Client: What is the target?

Consultant: A bacterial YdhG-like domain-containing protein, possibly just one domain of it. Its sequence is: MRPKPPKTPDDYVELQQGWVRHYVEYLREHVQAAAAVTETLMWGHLVYLSDGPVLLIRAEGKRVLFAFWRGKRLQEVAPTLRPVGNYEMATIEIHEGQLPSPAVIESLVSRAVLLNKQLGNPQDVS

Client: My starting nanobody is: EVQLVESGGGLVQAGGSLRLSCVASGITLSEFFVAWYRQPPGNERDWVATIMGGDPDYADSVKGRFTVSRDNAKNTLYLQMNSLEPEDTATYYCWDFERGIWGQGTLVTVSS

Predicted complex (target, then binder):
């Protein structure tokens, strides 16, 4: 019998193990504390919405990706943000022992939410 | 402008295989973030597979049967679909999740 795919953010987190699960739980807590965002499960990722997508969390076996749709604009907050994709996305690749501080997470999230409010949905800026 | 054009759909018998293509323009494929979605008749679009920086992820319903791949010289993504089942019948789309751009779709019909 094939395992059932997760249908909710909580189900997604329950499938994670070890330090990866701890880091995802930690990131979820501080993301939601920083701003009024809608947490959903999309494309196998935890996705956070406020006037369009703000950030995603992707758990992998040996790393957690913490990626922002407008992450290139957030590099002064977290210089570890590495540009990805073809526009403004950037990710923090988190390995064991490299968890960002609560203050950094909350600054990233609040600024990213404000960017969507000011500039609009990053998926609609053609 | 980013444009995504899917092709390779058609009618295939259960157990068969198809390879779908997504040709991108206005974007460099090696930096390309795409998800494959499918929309079964009368249903909502469902996520199928994602490439993020070359690390693919799959919906559990297709894991082991479908494979994404990339040909940078042709600026093309592929979805290799093996062991097709009637439940795989859908219009298949590629989607750039960074900028929210959909292709036009290609229809796959799997007959029993």
């Amino acid at each position: 019998m094939r395992p059932k795919p997760p249908k909710t953010p909580d189900d997604y987190v329950e499938l994670q193990q070890g330090w990866v699960r701890h880091y995802v739980e930690y990131l979820r807590e501080h993301v939601q504390a920083a701003a009024a965002v809608t947490e959903t499960l999309m494309w196998g990722h935890l996705v956070y919405l406020s006037d369009g997508p703000v950030l995603l969390i992707r758990a992998e076996g040996k790393r957690v990706l913490f990626a922002f749709w407008r992450g290139k604009r957030l590099q002064e907050v977290a210089p570890t943000l590495r540009p990805v994709g073809n526009y403004e996305m950037a990710t923090i690749e988190i390995h064991e022992g490299q968890l960002p501080s609560p203050a950094v997470i909350e600054s990233l999230v609040s600024r990213a939410v404000l960017l969507n409010k000011q500039l609009g949905n990053p998926q609609d800026v053609s | 402008e980013v444009q995504l054009v899917e092709s390779g759909g058609g009618l295939v018998q259960a157990g068969g295989s198809l390879r779908l293509s997504c040709v991108a323009s206005g974007i460099t494929l090696s930096e390309f973030f795409v998800a494959w979605y499918r929309q079964p008749p009368g249903n909502e679009r469902d996520w199928v597979a994602t490439i993020m920086g070359g690390d693919p992820d799959y919906a559990d319903s297709v894991k082991g049967r479908f494979t994404v791949s990339r040909d940078n010289a042709k600026n093309t993504l592929y979805l290799q679909m093996n062991s097709l089942e009637p439940e795989d019948t859908a219009t298949y789309y590629c989607w750039d999740f960074e900028r929210g751009i959909w292709g036009q779709g290609t229809l796959v019909t799997v007959s029993s």

Where does it sit?

Consultant: Against strands carrying target His45, Leu56 and Arg58, and neighboring loops, including those with Trp43 and Val84 to Met89. Numbering runs sequentially along each chain, without an antibody scheme. All structures and binding effects here are computed, and none has been tested experimentally.

Client: Would Phe97Met in CDR3 leave the nanobody binding any differently?

Consultant: Yes, more strongly, by prediction. Methionine gives up target Met89 but keeps the packing on target Trp43 and Trp69 and both backbone hydrogen bonds. A flexible chain may fit more easily here than a ring. This becomes the parent sequence.

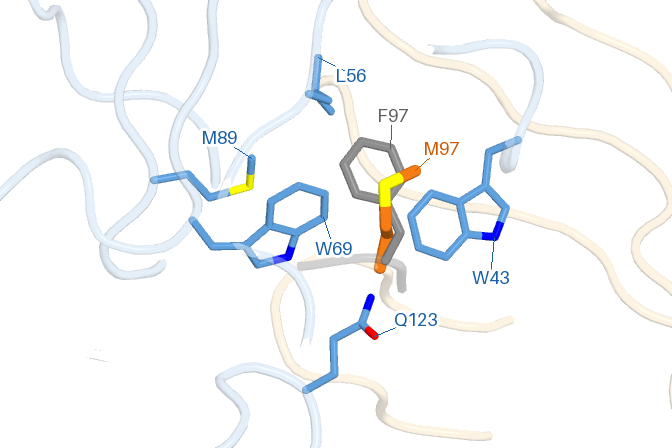
Phe97Met near target Trp43, Trp69 and Met89, with the old side chain gray, the new one orange and target residues blue. Here and below, any dashes link polar atoms that lie close in one sampled model; the description keeps to bonds found in a majority of the models.

Client: Should I expect Ile27Thr, Met97Tyr and Glu98Asn to leave binding intact, or change it?

Consultant: Expect a change, much for the worse, with no reliable pose. In the parent, CDR3's Glu98 hydrogen-bonds to the target backbone from Asn86 to Met89. Shorter, neutral asparagine may be unable to replace it, though any of the three could contribute.

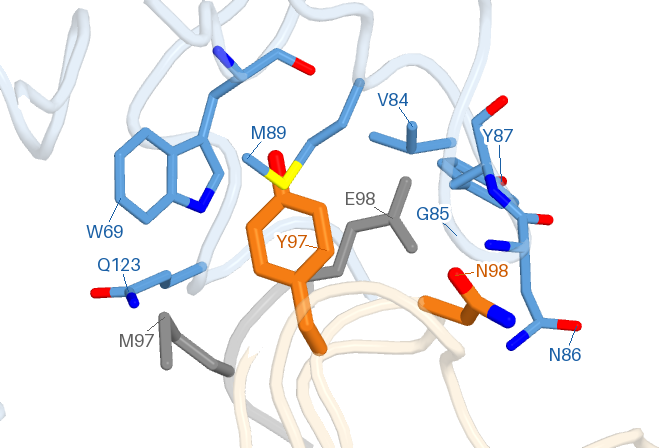
Glu98Asn and Met97Tyr laid onto the earlier pose, near target Trp69, Tyr87 and Met89.

Client: Any binding penalty from Met52Ile, Asp55Ser and Trp95Ala?

Consultant: None; the prediction is a bonus. In CDR2, Ile52 keeps packing on target His45 and Arg58, while Ser55 removes a negative charge near target Glu60. Ala95 in CDR3 gives up tryptophan's contacts with target Trp43 and Gln123, and binder Phe32 gains target Ala67. The credit can't be divided yet, and all three enter the parent sequence.

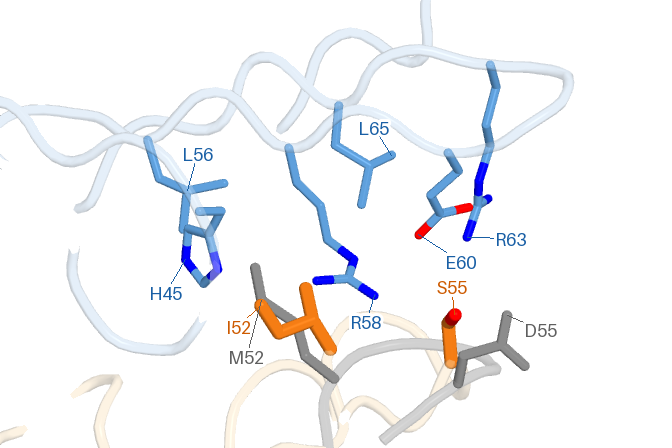
Met52Ile and Asp55Ser near target His45, Arg58 and Glu60.

Client: In which direction do Ile27Val, Phe32Leu and Asp57Glu push binding?

Consultant: Steeply downward in the model, and the pose moves. Phe32 in CDR1 rests on a hydrophobic patch of target Leu65, Ala67, Val84 and Met89, which leucine abandons. Position 57 in CDR2 loses its salt bridge to target Arg58. Val27's new contact with target Asn86 apparently can't compensate.

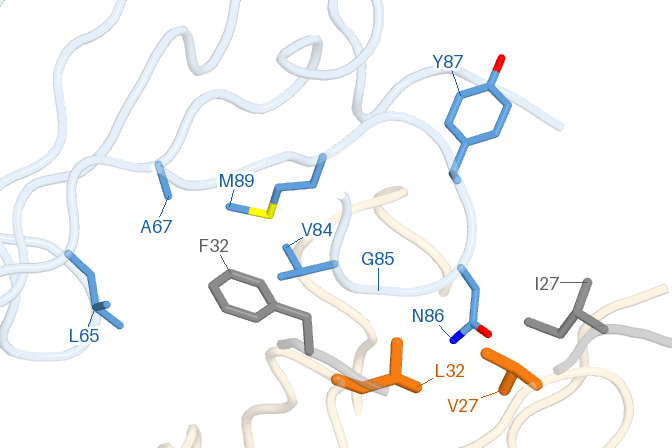
Phe32Leu and Ile27Val near target Leu65, Val84, Asn86 and Met89.

Client: Would Phe32Leu alone bind any differently from the parent sequence?

Consultant: Yes, more weakly, the prediction says. Leucine again leaves the patch and merely grazes target Asn86. Being hydrophobic seems insufficient; the ring's reach and breadth probably matter.

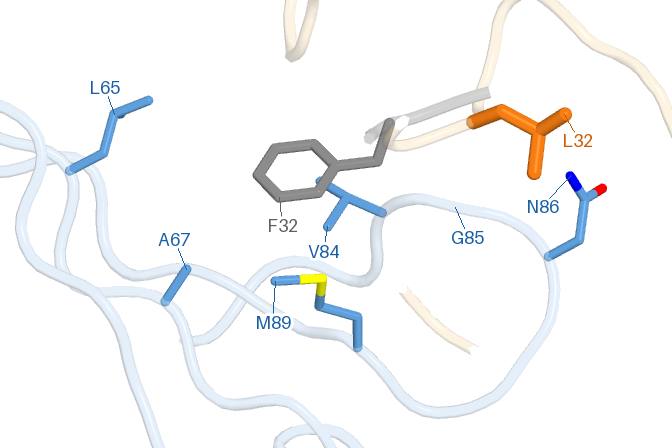
Phe32Leu near target Leu65, Ala67, Val84 and Met89.

Client: Do Ile27Asp, Thr28Ser and Ser30Gly in CDR1 leave binding intact?

Consultant: They change it for the worse, as modeled. Thr28 packs on target Asn86 and makes a backbone hydrogen bond to target Tyr87, whereas serine only brushes Asn86. Positions 27 and 30 contribute little contact either way. Binder Glu98 also loses hydrogen bonds, so the disturbance may spread to CDR3.

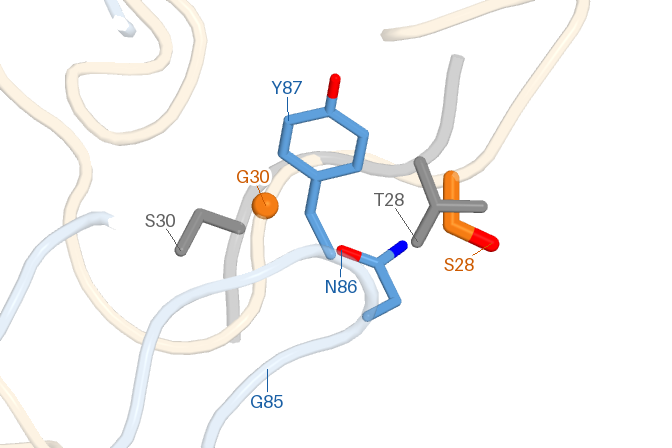
Thr28Ser and Ser30Gly near target Gly85, Asn86 and Tyr87.

Client: Any penalty from Asp57Glu by itself?

Consultant: Yes, a predicted penalty. The longer acid keeps the salt bridge to target Arg58 and adds packing, so its own contacts don't explain the result. Elsewhere, binder Glu31 loses its backbone hydrogen bond to target Asn86, and binder Arg65 approaches the like-charged target Arg2.

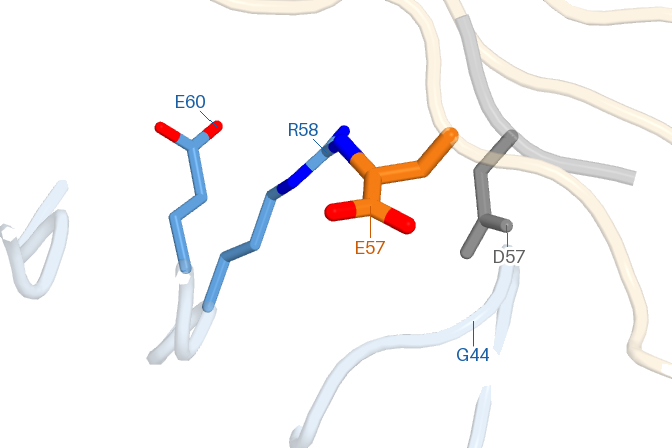
Asp57Glu near target Arg58 and Glu60.

Client: Which way do Phe32Gln, Asp57Ala and Arg99Asp push binding?

Consultant: Far downward in the prediction, with an altered pose. Gln32 trades the hydrophobic patch for a hydrogen bond to target Asn86, and Ala57 cannot pair with target Arg58. Asp99 in CDR3 still packs on target Tyr87 and adds a hydrogen bond, but reverses the charge. Each is a plausible cost.

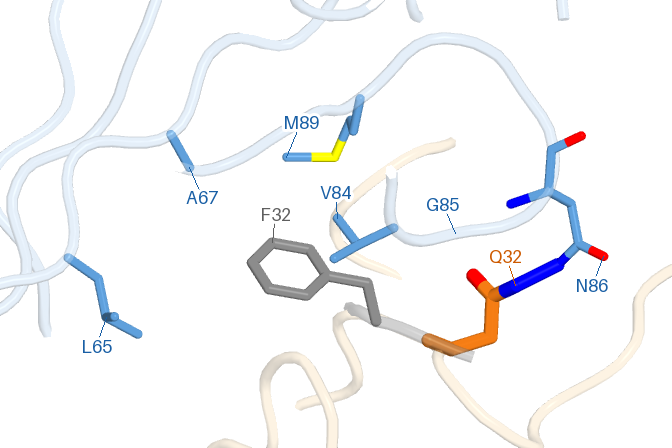
Phe32Gln near target Ala67, Val84, Asn86 and Met89.

Client: Would Ser30Arg make the nanobody bind any differently?

Consultant: Yes, it is expected to bind more weakly. Like serine, arginine only skims target Asn86. Meanwhile binder Phe32 loses target Ala67 and Val84, suggesting an indirect cost through the seating of CDR1.

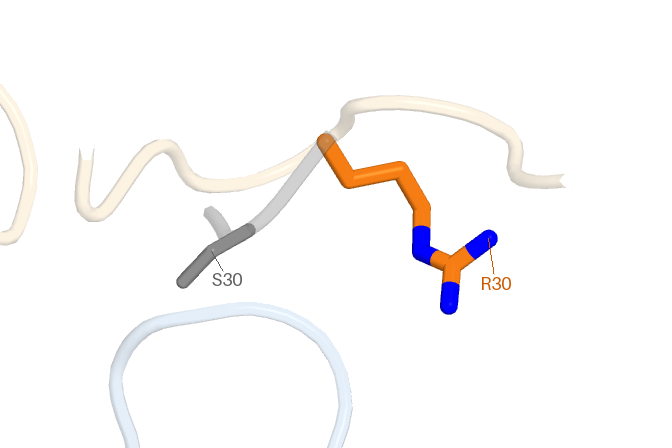
Ser30Arg, with the old binder laid onto the new pose and no target residue close enough to draw.

Client: Should I expect Arg99His to leave binding intact?

Consultant: No, expect a large change for the worse. Histidine keeps target Tyr87 and adds Val125, so local packing doesn't account for it. Binder Glu31 and Glu98 each lose a hydrogen bond to the target loop. Arginine's length or positive charge may help hold that arrangement, since histidine is shorter and mostly neutral.

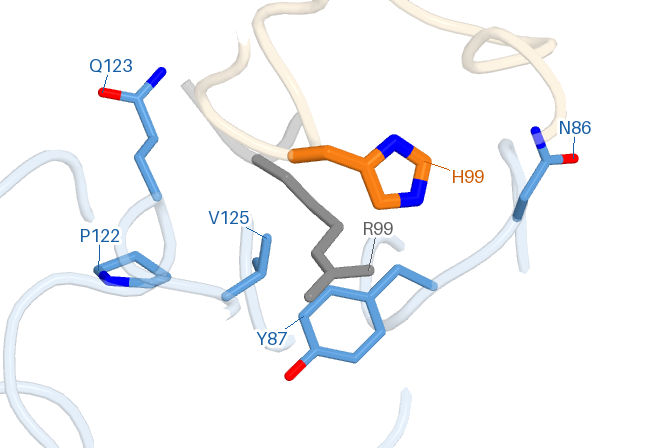
Arg99His near target Tyr87, Gln123 and Val125.

Client: Any penalty from Ser30His, Glu98Trp and Gly100Val?

Consultant: Yes, a heavy computed penalty, and no dependable pose emerges. Tryptophan cannot mimic a carboxylate accepting hydrogen bonds from the target's Asn86 to Met89 backbone. That is my main suspect, although the other substitutions add bulk where the parent hardly meets the target.

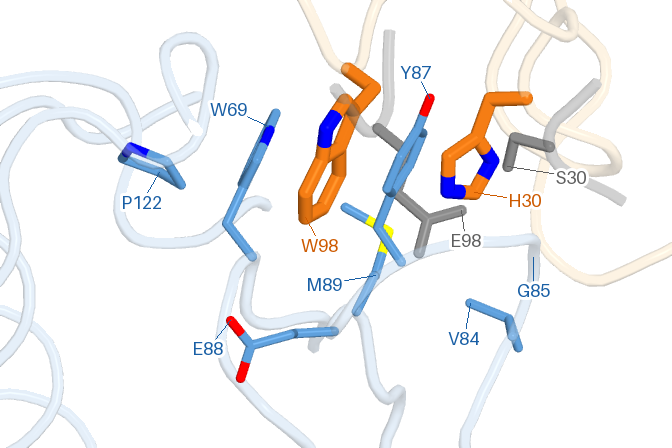
Glu98Trp and Ser30His near target Gly85, Tyr87 and Met89.

Client: In which direction do Met97Phe, Arg99Glu and Gly100Glu push binding?

Consultant: Sharply downward, by prediction, and the nanobody repositions. Phe97 packs on target Met42, Trp43, Pro53 and Trp69 but loses methionine's backbone hydrogen bonds. Glu99 leaves target Tyr87, and Glu100 finds no stable partner. Two more acids beside binder Glu98 may unsettle CDR3.

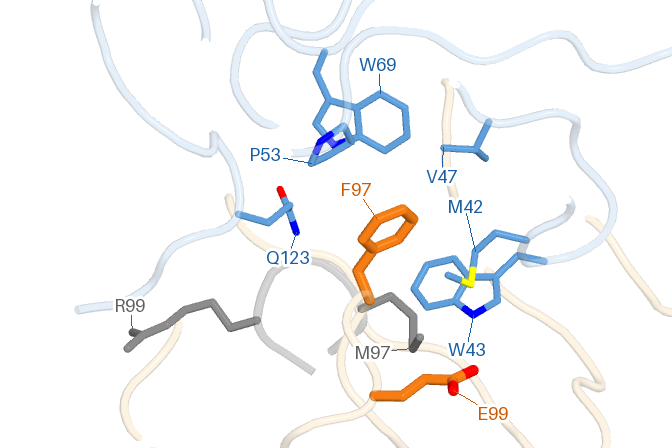
Met97Phe and Arg99Glu near target Met42, Trp43 and Trp69, with the old binder laid onto the new pose.

Client: Would Phe33Trp in CDR1 bind any differently?

Consultant: Yes, more weakly in the model, with a shifted pose. Phe33 packs on target Trp43, Leu56 and Trp69. Tryptophan keeps Leu56 but moves onto target Ala67, Val84 and Met89, while binder Phe32 loses Ala67 and Met89. The larger ring seems to compete with its neighbor.

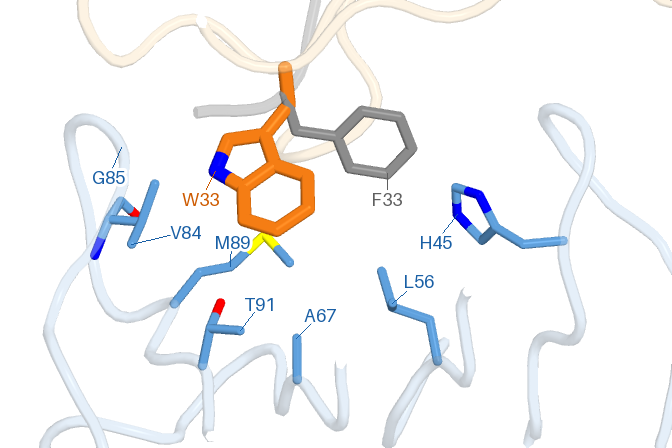
Phe33Trp near target Leu56, Ala67, Val84 and Met89.

Client: Do Ser55Asp, Arg99Glu and Gly100Glu leave binding intact, or change it?

Consultant: They are predicted to make it much worse. Asp55 gains a backbone hydrogen bond to target Arg58 but puts negative charge near target Glu60. Glu99 packs on target Tyr87 and Val125, and Glu100 on Gln123, so contact is not lacking. Charge is the likelier problem, though no single acid is isolated.

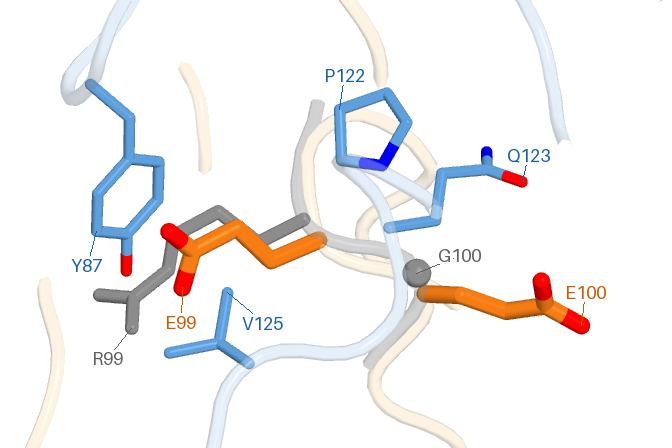
Arg99Glu and Gly100Glu near target Tyr87, Gln123 and Val125.

Client: Any penalty from Glu31Asp, Met97Phe and Arg99Lys?

Consultant: None predicted, and no bonus either, though the pose changes. Asp31 loses target Asn86, while Phe97 packs on target Trp43, His45 and Leu56. Lys99 keeps the positive charge and target Tyr87, and hydrogen-bonds to the backbone of target Pro122 and Val125. Gains and losses may cancel; the parent sequence stays.

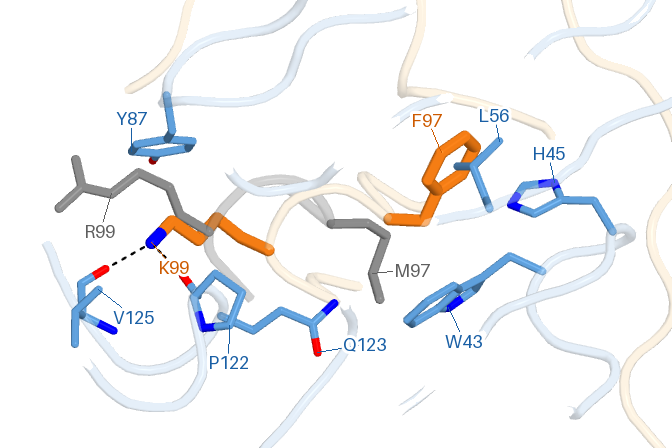
Arg99Lys and Met97Phe near target Trp43, His45, Tyr87 and Val125.

Client: Which way does Ile52Met push binding?

Consultant: Downward, as computed. Methionine makes a backbone hydrogen bond to target Arg58 but loses isoleucine's packing on it and on target His45. A compact, branched chain probably sits better against these strands. This reversal suggests isoleucine contributed to the earlier three-substitution gain.

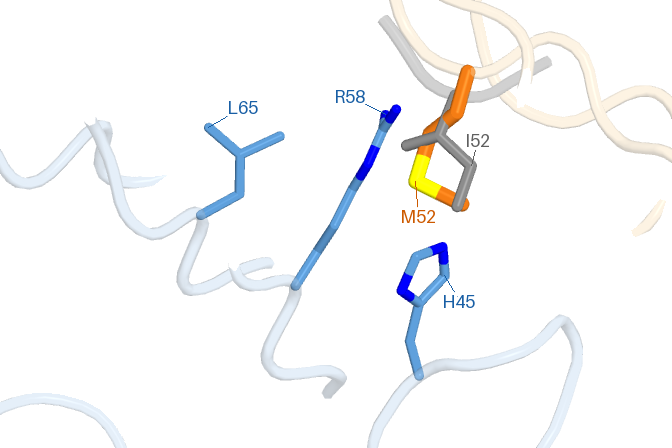
Ile52Met near target His45, Arg58 and Leu65.

Client: Would Ile27His, Thr28Ile and Gly100Ala bind any differently?

Consultant: Yes, more weakly, by prediction. His27 gains packing on target Tyr87, and Ala100 on target Gln123. But position 28 swaps its packing on target Asn86 and bond to Tyr87 for a backbone bond to Asn86, and binder Glu31 loses its own bond there. Extra peripheral contact apparently doesn't repay that rearrangement.

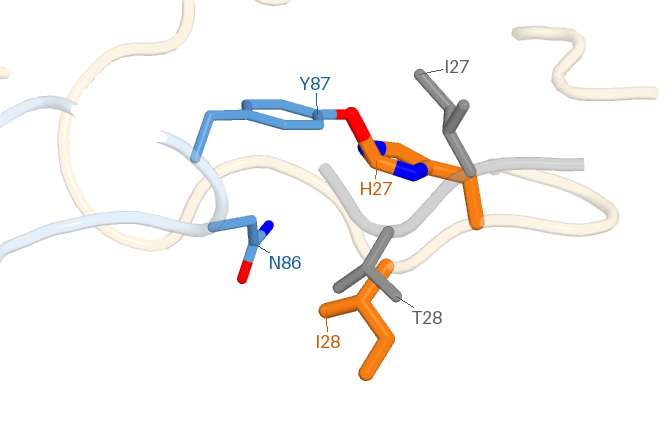
Thr28Ile and Ile27His near target Asn86 and Tyr87.

Client: Should I expect Phe33Ala, Gly53Asp and Asp57Glu to leave binding intact, or change it?

Consultant: Expect a change for the better. Gly53 in CDR2 only grazes target Arg63, whereas aspartate forms salt bridges with target Arg63 and Arg82, despite target Glu93 nearby. Ala33 surrenders the ring's packing, and Glu57 keeps its bridge to target Arg58. Since Asp57Glu alone is unfavorable, the new salt bridges are an appealing explanation, but the smaller residue at 33 may also help. All three are kept.

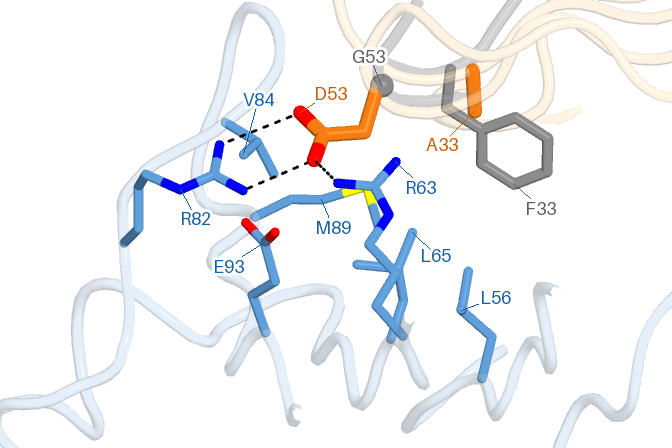
Gly53Asp and Phe33Ala near target Leu56, Arg63, Arg82 and Glu93.

Client: Which design is best overall?

Consultant: That variant, predicted to bind far better than the start, with a confidently modeled interface. It carries Phe33Ala, Met52Ile, Gly53Asp, Asp55Ser, Asp57Glu, Trp95Ala and Phe97Met: EVQLVESGGGLVQAGGSLRLSCVASGITLSEFAVAWYRQPPGNERDWVATIIDGSPEYADSVKGRFTVSRDNAKNTLYLQMNSLEPEDTATYYCADMERGIWGQGTLVTVSS

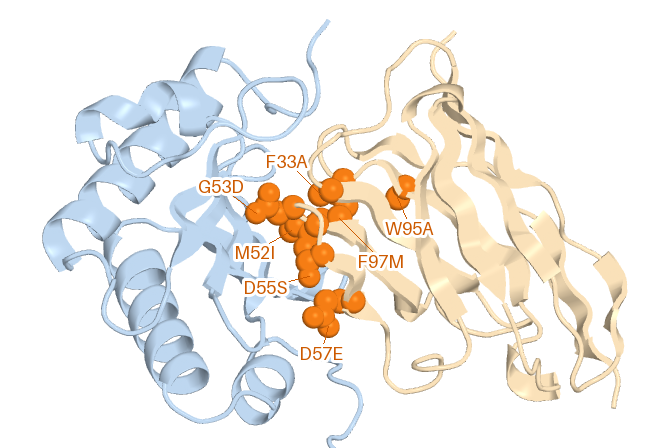
The whole final complex, with the target pale blue, the binder pale orange and side chains that differ from the start as orange spheres.

Client: So what does this target want from a binder?

Consultant: The predictions favor well-fitted hydrophobic side chains: Phe32 on target Ala67, Val84 and Met89, Ile52 against the strands around target Arg58, and Met97 on target Trp43, which framework Tyr37 and Trp47 also contact. They favor acids at binder 53 and 57 facing the target's arginines, and Glu98 bonding to the loop around target Asn86, which the CDR1 backbone also holds. The case for Asp53 and Glu98 rests on contacts and combined substitutions. Position 99, against target Tyr87, seems to need a long, positive side chain.

They disfavor a smaller residue at binder 32, tryptophan at 33 and arginine at 30 and, less certainly, acids at 55, 99 and 100 or changes to Thr28. Added contacts are no guarantee of better predicted binding, especially when they disturb the hold on the target's Val84 to Met89 loop.